Q: The target is an aldehyde-activating protein from Limnohabitans sp. 2KL-17, with this sequence: MNGGCLCGAVRYKSDAEPVYQLYCHCRDCQRVSGSASAPIIFFPSQGLSIEGEVTYYESKGSSGKSIYRGFCAKCGSHLFGRLERLPDLLSIRAGTLDDPAAFQPQLHIHASQAAPWEYIDPSLRSFPHDVPQR

The starting minibinder is: GDIDMLETVVELVKENFPPNLANVKRRYARKAAEAKRNGSSEEKVERIRREGKEQLERTKKQFPEVIQLLKQRIRDLKAA

Predicted structure:
């Protein structure tokens, strides 16, 4: 999978296949994207090559563990995520893919936080909170 | 807790393993068929098939390695 930011200053390439893919509906994902949800693809951390300058923003998740969100330093596009509690995985935002059809989501998480105007695909498994926290 | 979350992620990765192998196979079969329909040389068609075989072998190694790393993380947390 290949992709990048809006301005082209940040590019990534993966020789690895995604290990799982989802929509996150949490309020943080809504705020950071300015959108209804975050379409997220997880890869092995060492399977992704990144070129260009990335700025990371650290916050705490509901578990108290850090979440690092990576943005293009030039245009601000949100591309990457790293979870302290999943250090072996790196995520990308599916909207940054060169081929958007490569995104194949499997589930929804934090569906209880979804906005009332959002469409949630009912054919996918849905968790009201994080996986497997109910 | 973190252990329950990691155990569920392991199961999701295991669930995703067979369909990802199938997706790699289908993607490269489609690429080869399209190249053949477009009049590409037999050499180019065989290169696409070889690339698909290499990607399949990488995927076969990658998924068990990720599962093992996550399971090791679970063991480390249980020992803490």
């Amino acid at each position: 999978m290949n992709g990048g930011c809006l301005c082209g200053a940040v590019r990534y390439k993966s020789d690895a296949e995604p290990v799982y893919q989802l929509y996150c509906h949490c309020r943080d994902c809504q705020r950071v994207s300015g959108s209804a949800s975050a379409p997220i693809i997880f890869f092995p951390s060492q399977g992704l090559s990144i070129e260009g300058e990335v700025t990371y923003y650290e916050s705490k998740g509901s578990s108290g563990k850090s979440i690092y969100r990576g943005f293009c330093a030039k245009c601000g596009s949100h591309l990457f995520g790293r979870l302290e509690r999943l250090p072996d995985l790196l995520s990308i935002r599916a909207g940054t893919l060169d081929d958007p059809a490569a995104f194949q989501p499997q589930l929804h998480i934090h569906a209880s936080q979804a906005a009332p105007w959002e469409y949630i695909d009912p054919s996918l498994r849905s968790f009201p909170h994080d996986v497997p926290q109910r | 807790g973190d252990i329950d979350m990691l155990e569920t992620v392991v199961e999701l990765v295991k669930e995703n393993f067979p369909p990802n192998l199938a997706n790699v196979k289908r993607r490269y079969a489609r690429k080869a068929a399209e190249a053949k329909r477009n009049g590409s040389s037999e050499e180019k068609v065989e290169r696409i098939r070889r690339e698909g075989k290499e990607q399949l072998e990488r995927t076969k190694k990658q998924f068990p390695e990720v599962i093992q790393l996550l399971k090791q993380r679970i063991r480390d947390l249980k020992a803490a």

A: All structures and binding effects here are computed, not measured, and may be mistaken.

Q: Does changing the binder's Val9 to Ile and Asn23 to Tyr damage binding?

A: It doesn't; predicted binding improves, and both substitutions carry forward. Both sit on the binder's first helix. Ile9, like valine, rests against the target's Tyr20 and Leu86. Position 23 trades a hydrogen bond to target Gln104 for one to Asp99, and its new ring covers Ala101 and Ala102. Tyrosine's reach plausibly helps, though the paired change prevents assigning credit.

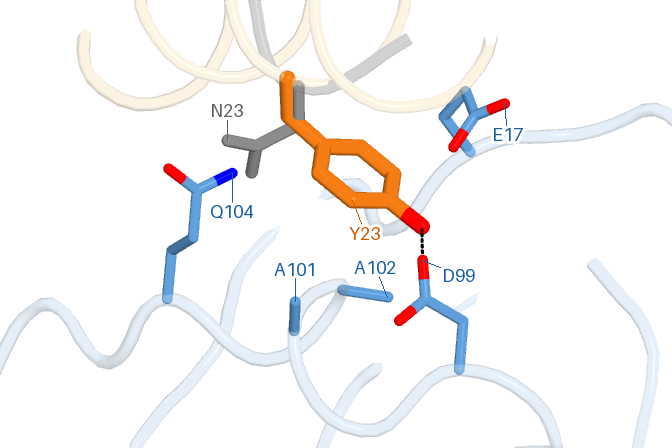
Asn23 to Tyr, overlaid on the new pose, with the old side chain gray, the new one orange, and target residues including Asp99, Ala101 and Ala102 blue. Throughout, dashed lines are the polar contacts of just the one model drawn; a bond that most other predictions lack is treated as absent in the text.

Q: Is binding better after Arg58 to Val and Gln62 to His?

A: No, it is predicted to be far worse, with no reliable binding pose. In the best design so far, second-helix Arg58 touches target Asp15, while Gln62 lies against target Ala16 and Glu17 and hydrogen-bonds to the Glu17 backbone. The shorter replacements may not reach these partners.

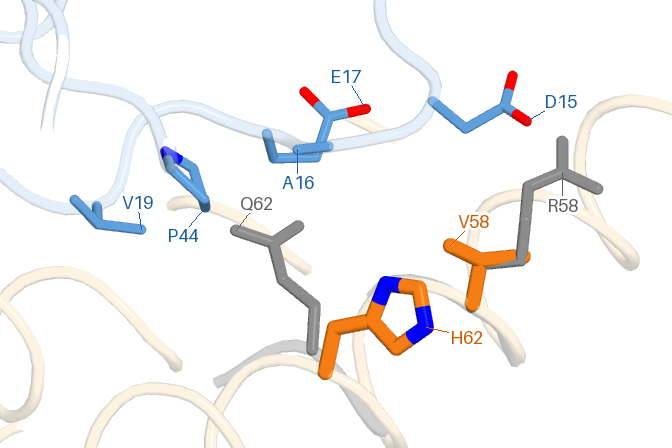
Arg58 to Val and Gln62 to His, laid onto the earlier pose by target Asp15, Ala16 and Glu17.

Q: In what direction, if any, would Thr8 to Val and Asn16 to His move binding?

A: Sharply downward in the prediction, leaving the binder's placement uncertain. Thr8 contacts target Val131 and Pro132. Asn16 hydrogen-bonds to target Gln21 and the backbone of Pro18 and Val19, an arrangement that a bulkier histidine ring may disrupt.

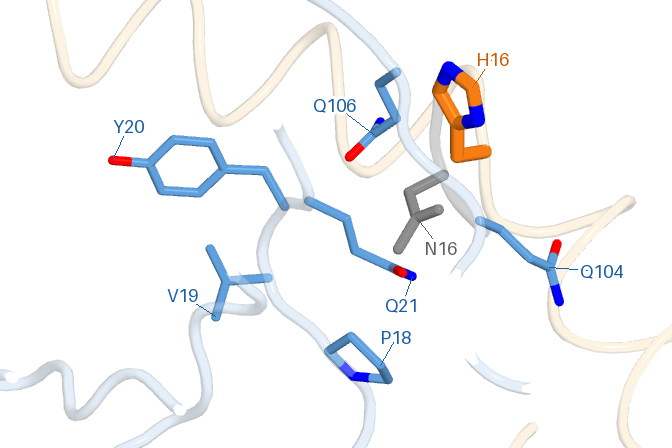
Asn16 to His among target Pro18, Val19, Gln21 and Gln106.

Q: Would Ile9 to Met with Gln55 to Leu be a step backward?

A: Yes, predicted binding worsens greatly, and no convincing complex forms. Leucine cannot reproduce Gln55's hydrogen bonds to target Glu17 and the Asp15 backbone. Flexible methionine may also fit target Tyr20 and Leu86 less snugly than isoleucine.

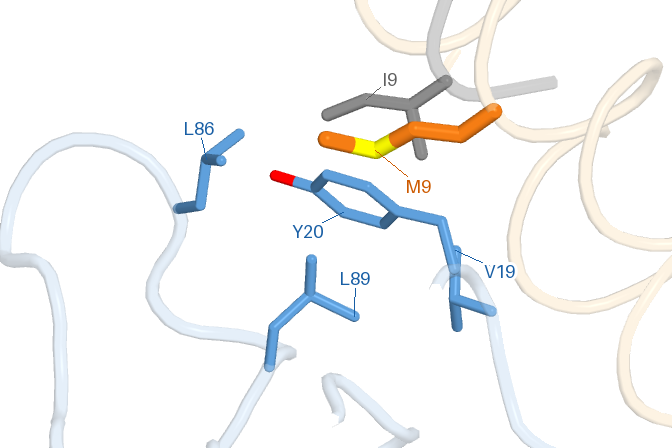
Ile9 to Met beside target Tyr20 and Leu86.

Q: Quick check on Leu12 to Val and Arg73 to His: gain, loss, or wash?

A: A large predicted loss, without a dependable pose. Leu12 nestles against target Tyr20 and Leu107 while its backbone bonds to Gln106, and Arg73 touches target Pro87. Shortening both side chains could leave gaps.

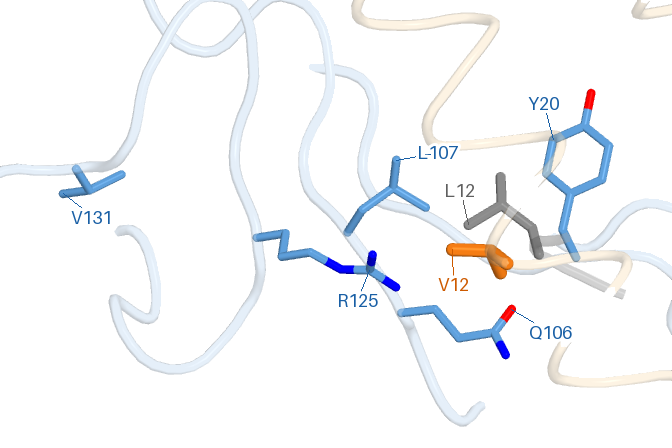
Leu12 to Val near target Tyr20, Gln106 and Leu107.

Q: Do Arg27 to Met and Arg58 to Leu damage binding?

A: They do; modelled binding suffers badly, and the docking becomes uncertain. Neutral methionine cannot keep Arg27's salt bridge to target Glu17, and Arg58 sits against target Asp15. Removing positive charges beside these acidic residues may be the cost.

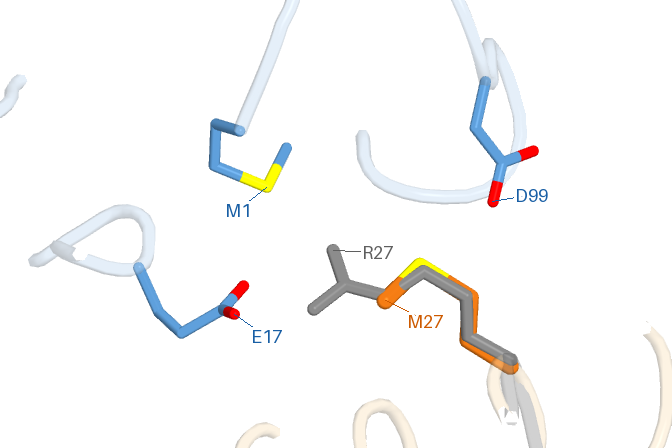
Arg27 to Met, laid onto the earlier pose near target Glu17 and Asp99.

Q: Is binding better after Leu12 to Ser and Tyr23 to Val, or not?

A: Not better. It is computed to be far worse, with no trustworthy pose. Small, polar serine seems a poor match for target Tyr20 and Leu107, and valine lacks the hydroxyl that Tyr23 offers target Asp99.

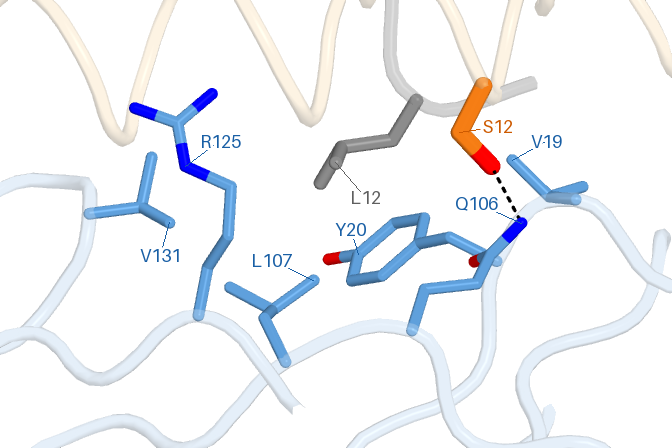
Leu12 to Ser facing target Tyr20 and Leu107.

Q: Which way, if any, would Asn20 to Asp and Thr59 to Ala move binding?

A: Steeply downward, by prediction, and the binder finds no clear placement. Asn20 only grazes the target around Glu17, while Thr59 leans on that glutamate. Aspartate could repel it, and alanine offers it less surface.

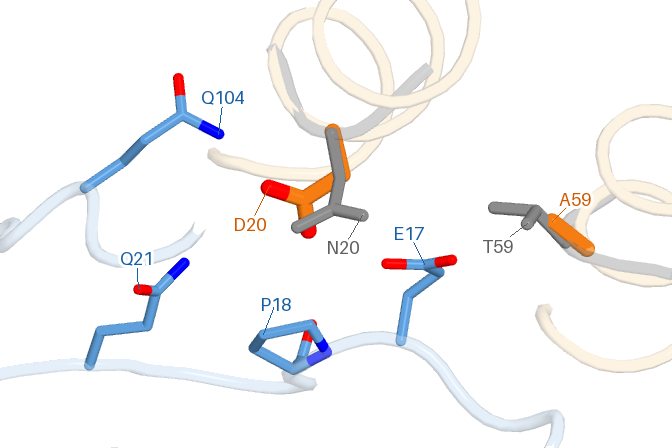
Asn20 to Asp and Thr59 to Ala, laid onto the earlier pose by target Glu17 and Pro18.

Q: Would Gly1 to Glu with Phe63 to Ala be a step backward?

A: No, the prediction is more like standing still, and neither is kept. The binder's tip brushes target Gln133 instead of Arg85. Position 63 loses target Val19 and Arg73 leaves target Pro87, while the binder's Pro19 backbone gains a hydrogen bond to target Gln104. The phenyl ring appears dispensable here.

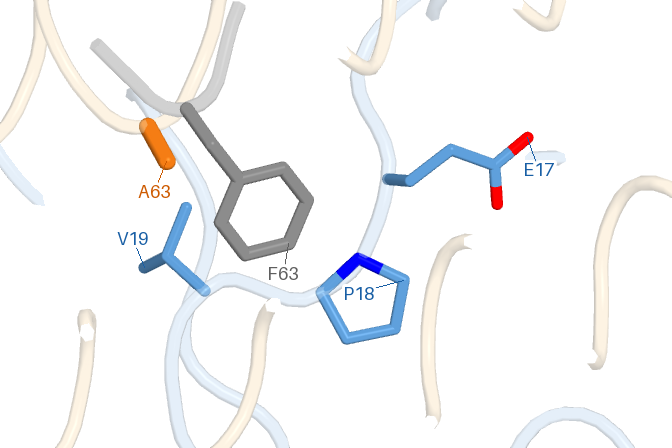
Phe63 to Ala near target Pro18 and Val19.

Q: Gly1 to Ala and Asp4 to Glu: gain, loss, or wash?

A: A predicted wash, so the best design so far stays. Ala1 hardly meets the target. Asp4 only skims target Pro132 and Arg134, whereas the longer glutamate reaches Gln133, apparently to little effect.

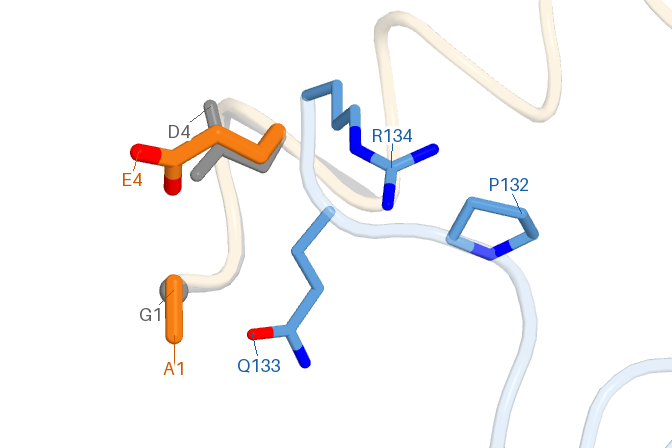
Gly1 to Ala and Asp4 to Glu by target Pro132, Gln133 and Arg134.

Q: Assess whether Tyr23 to Ile with Arg58 to His damages binding.

A: It does; predicted binding suffers. Ile23 touches target Gln104 in place of Asp99, Ala101 and Ala102, and His58 scarcely reaches target Asp15. Binder Asn16 also loses its bond to target Gln21. Again, side-chain reach may matter.

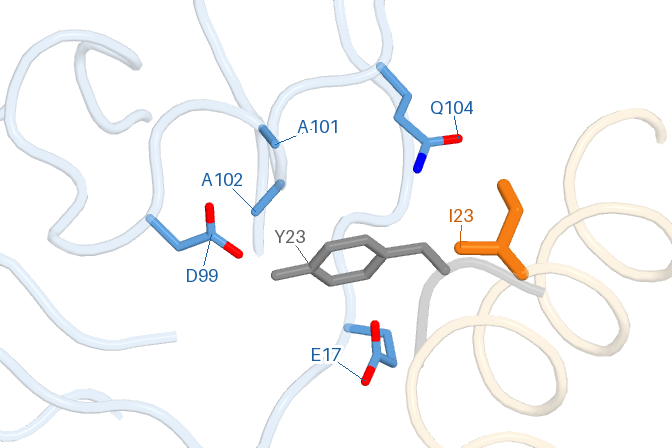
Tyr23 to Ile near target Asp99, Ala101, Ala102 and Gln104.

Q: Is binding better after Asn20 to Thr and Leu21 to Ile?

A: Better, yes, in the prediction, making this the best design so far. Thr20 settles against target Glu17, which asparagine only brushed. Neither residue at position 21 makes lasting target contact. Threonine's uncharged packing is a plausible reason, but an indirect effect of Ile21 remains possible.

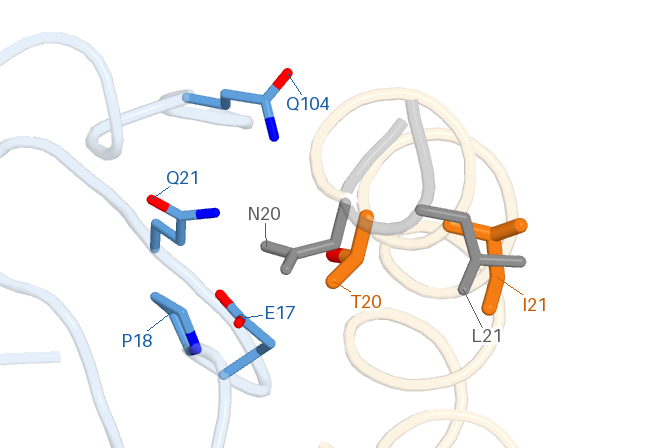
Asn20 to Thr and Leu21 to Ile, with target Glu17, Pro18 and Gln21.

Q: In what direction, if any, would Asn16 to Tyr and Gln62 to Gly move binding?

A: Far downward, as modelled. Tyr16 still touches target Gln106 but loses the hydrogen bonds to Pro18, Val19 and Gln21. Gly62 gives up the grip on target Ala16 and Glu17, and binder Leu12 leaves target Tyr20. The ring may be too large where glycine is too small.

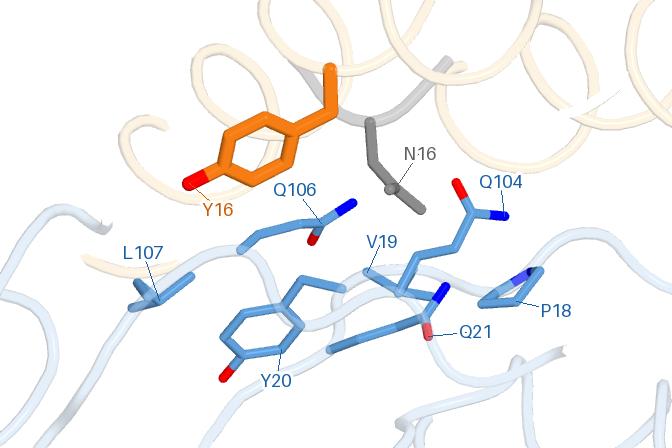
Asn16 to Tyr among target Pro18, Val19, Gln21 and Gln106.

Q: Would Leu69 to Pro with Arg73 to Ile be a step backward?

A: Yes, predicted binding worsens. Leu69's packing and Arg73's salt bridge, both with target Asp88, fall away. The binder shifts, and Ile73 meets target Arg85 and Leu86. Proline may also distort the second helix, since it cannot donate a backbone hydrogen bond.

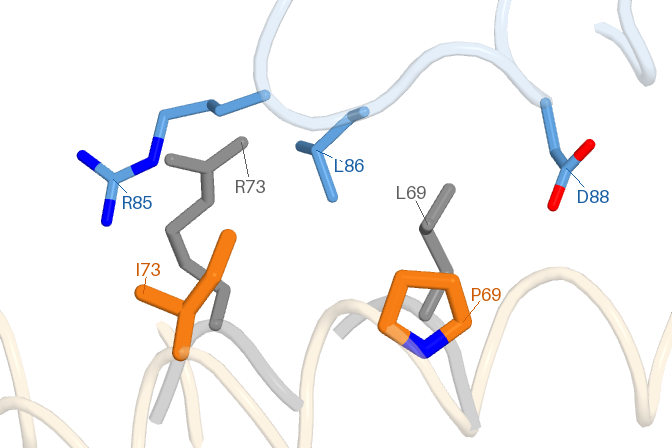
Leu69 to Pro and Arg73 to Ile, overlaid on the new pose by target Arg85, Leu86 and Asp88.

Q: Quick check on Arg27 to Leu and Gln55 to Ile: gain, loss, or wash?

A: A heavy predicted loss, with no credible pose. Arg27 only brushes target Glu17 in the best design so far, but Gln55 hydrogen-bonds to it and to the target's Asp15 backbone. Hydrophobic replacements again seem ill suited to this acidic patch.

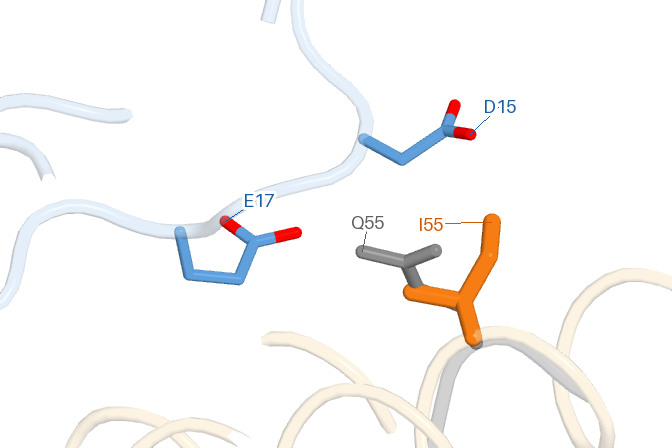
Gln55 to Ile, laid onto the earlier pose beside target Asp15 and Glu17.

Q: Do Asp4 to Glu and Thr8 to Val damage binding?

A: They don't; predicted binding is stable, though neither is adopted. Glu4 keeps the contact with target Gln133. Val8 still meets target Val131 and Pro132, losing the hydrogen bond to the latter's backbone. This tolerance suggests that His16 caused the earlier loss when paired with Val8.

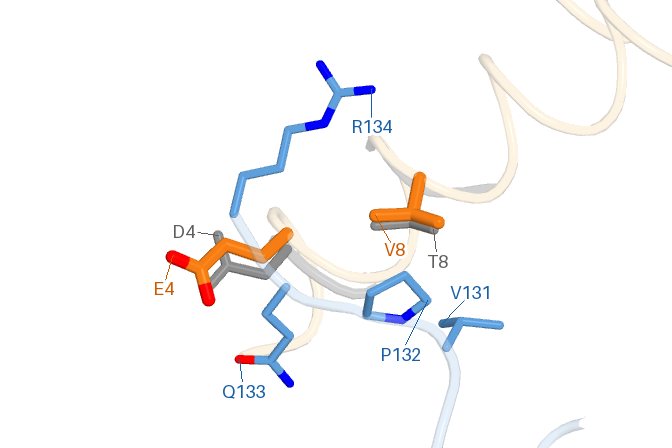
Asp4 to Glu and Thr8 to Val along target Val131, Pro132 and Gln133.

Q: Is binding better after Met5 to Tyr and Phe63 to His, or not?

A: Better, by prediction, and both carry forward. Tyr5 lays a ring against methionine's partners, target Arg85, Leu86 and Val131. His63 keeps the contact with target Val19 and adds a hydrogen bond to the Pro18 backbone, which phenylalanine's ring cannot make. Binder Asn16 meanwhile loses its bonds to target Pro18 and Gln21. Either substitution could supply the gain.

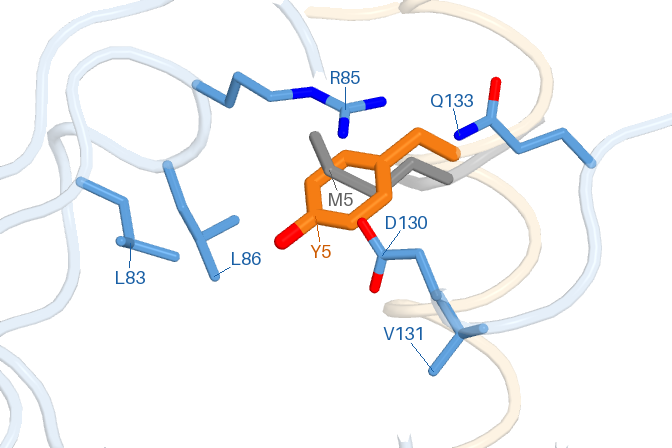
Met5 to Tyr against target Arg85, Leu86 and Val131.

Q: Which way, if any, would Glu7 to Lys and Arg73 to Met move binding?

A: Sharply downward in the prediction. Position 7 has no stable target contact either way, and position 73 moves from target Pro87 to Leu86 and Asp88. Binder Asp2 loses its salt bridge to target Lys65, and Ile9 and Asn16 lose some packing. Other contacts form, however, so the size of the drop is unexplained.

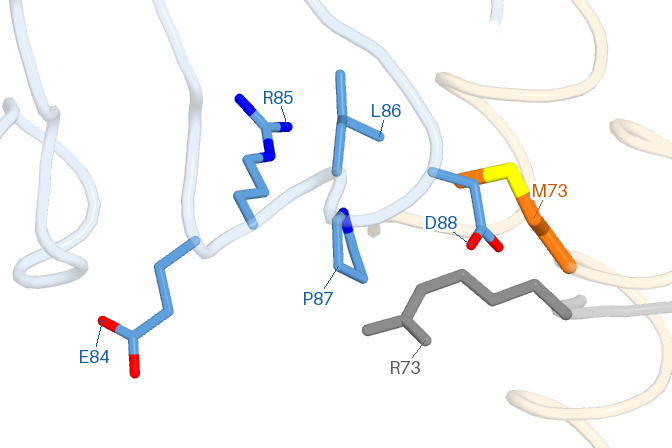
Arg73 to Met near target Leu86, Pro87 and Asp88.

Q: Would Asn16 to Gly with Tyr23 to Val be a step backward?

A: Yes, modelled binding worsens. Gly16 loses asparagine's packing against target Val19 and Gln106. Val23 touches target Gln104 instead of Asp99, Ala101 and Ala102, and binder Arg30 loses its salt bridge to Asp99. Both replacements seem too small.

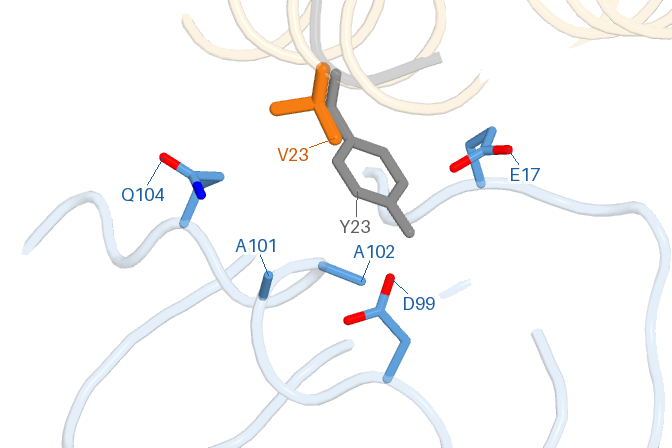
Tyr23 to Val near target Asp99, Ala101, Ala102 and Gln104.

Q: Which design is best overall?

A: The one combining Met5 to Tyr, Val9 to Ile, Asn20 to Thr, Leu21 to Ile, Asn23 to Tyr and Phe63 to His. It is predicted to bind far better than the start, with a confidently modelled interface: GDIDYLETIVELVKENFPPTIAYVKRRYARKAAEAKRNGSSEEKVERIRREGKEQLERTKKQHPEVIQLLKQRIRDLKAA

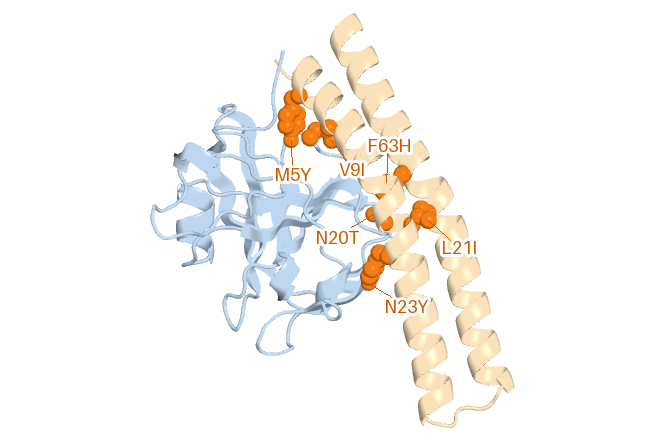
The final complex, with the target pale blue, the binder pale orange and the substituted side chains as orange spheres.

Q: What does this target want from a binder?

A: On the first helix, the predictions favor substantial nonpolar surfaces, with Tyr5, Ile9 and Leu12 covering the target's Tyr20, Leu86, Leu107 and Val131. They also favor a compact amide at 16, neutral threonine at 20, and a tyrosine at 23 that reaches target Asp99. Along the target's stretch from Asp15 to Val19, they favor hydrogen-bond donors and positive charge from the binder's Arg27, Gln55, Arg58, Gln62 and His63.

Binder positions 1, 4 and 8 tolerate some change. The predictions disfavor shrinking Leu12 or Tyr23, replacing Asn16, Gln62 or Arg73, putting an acid at 20 or proline at 69, and making 27, 55 or 58 hydrophobic. Because the substitutions come in pairs, each single-position preference remains an inference.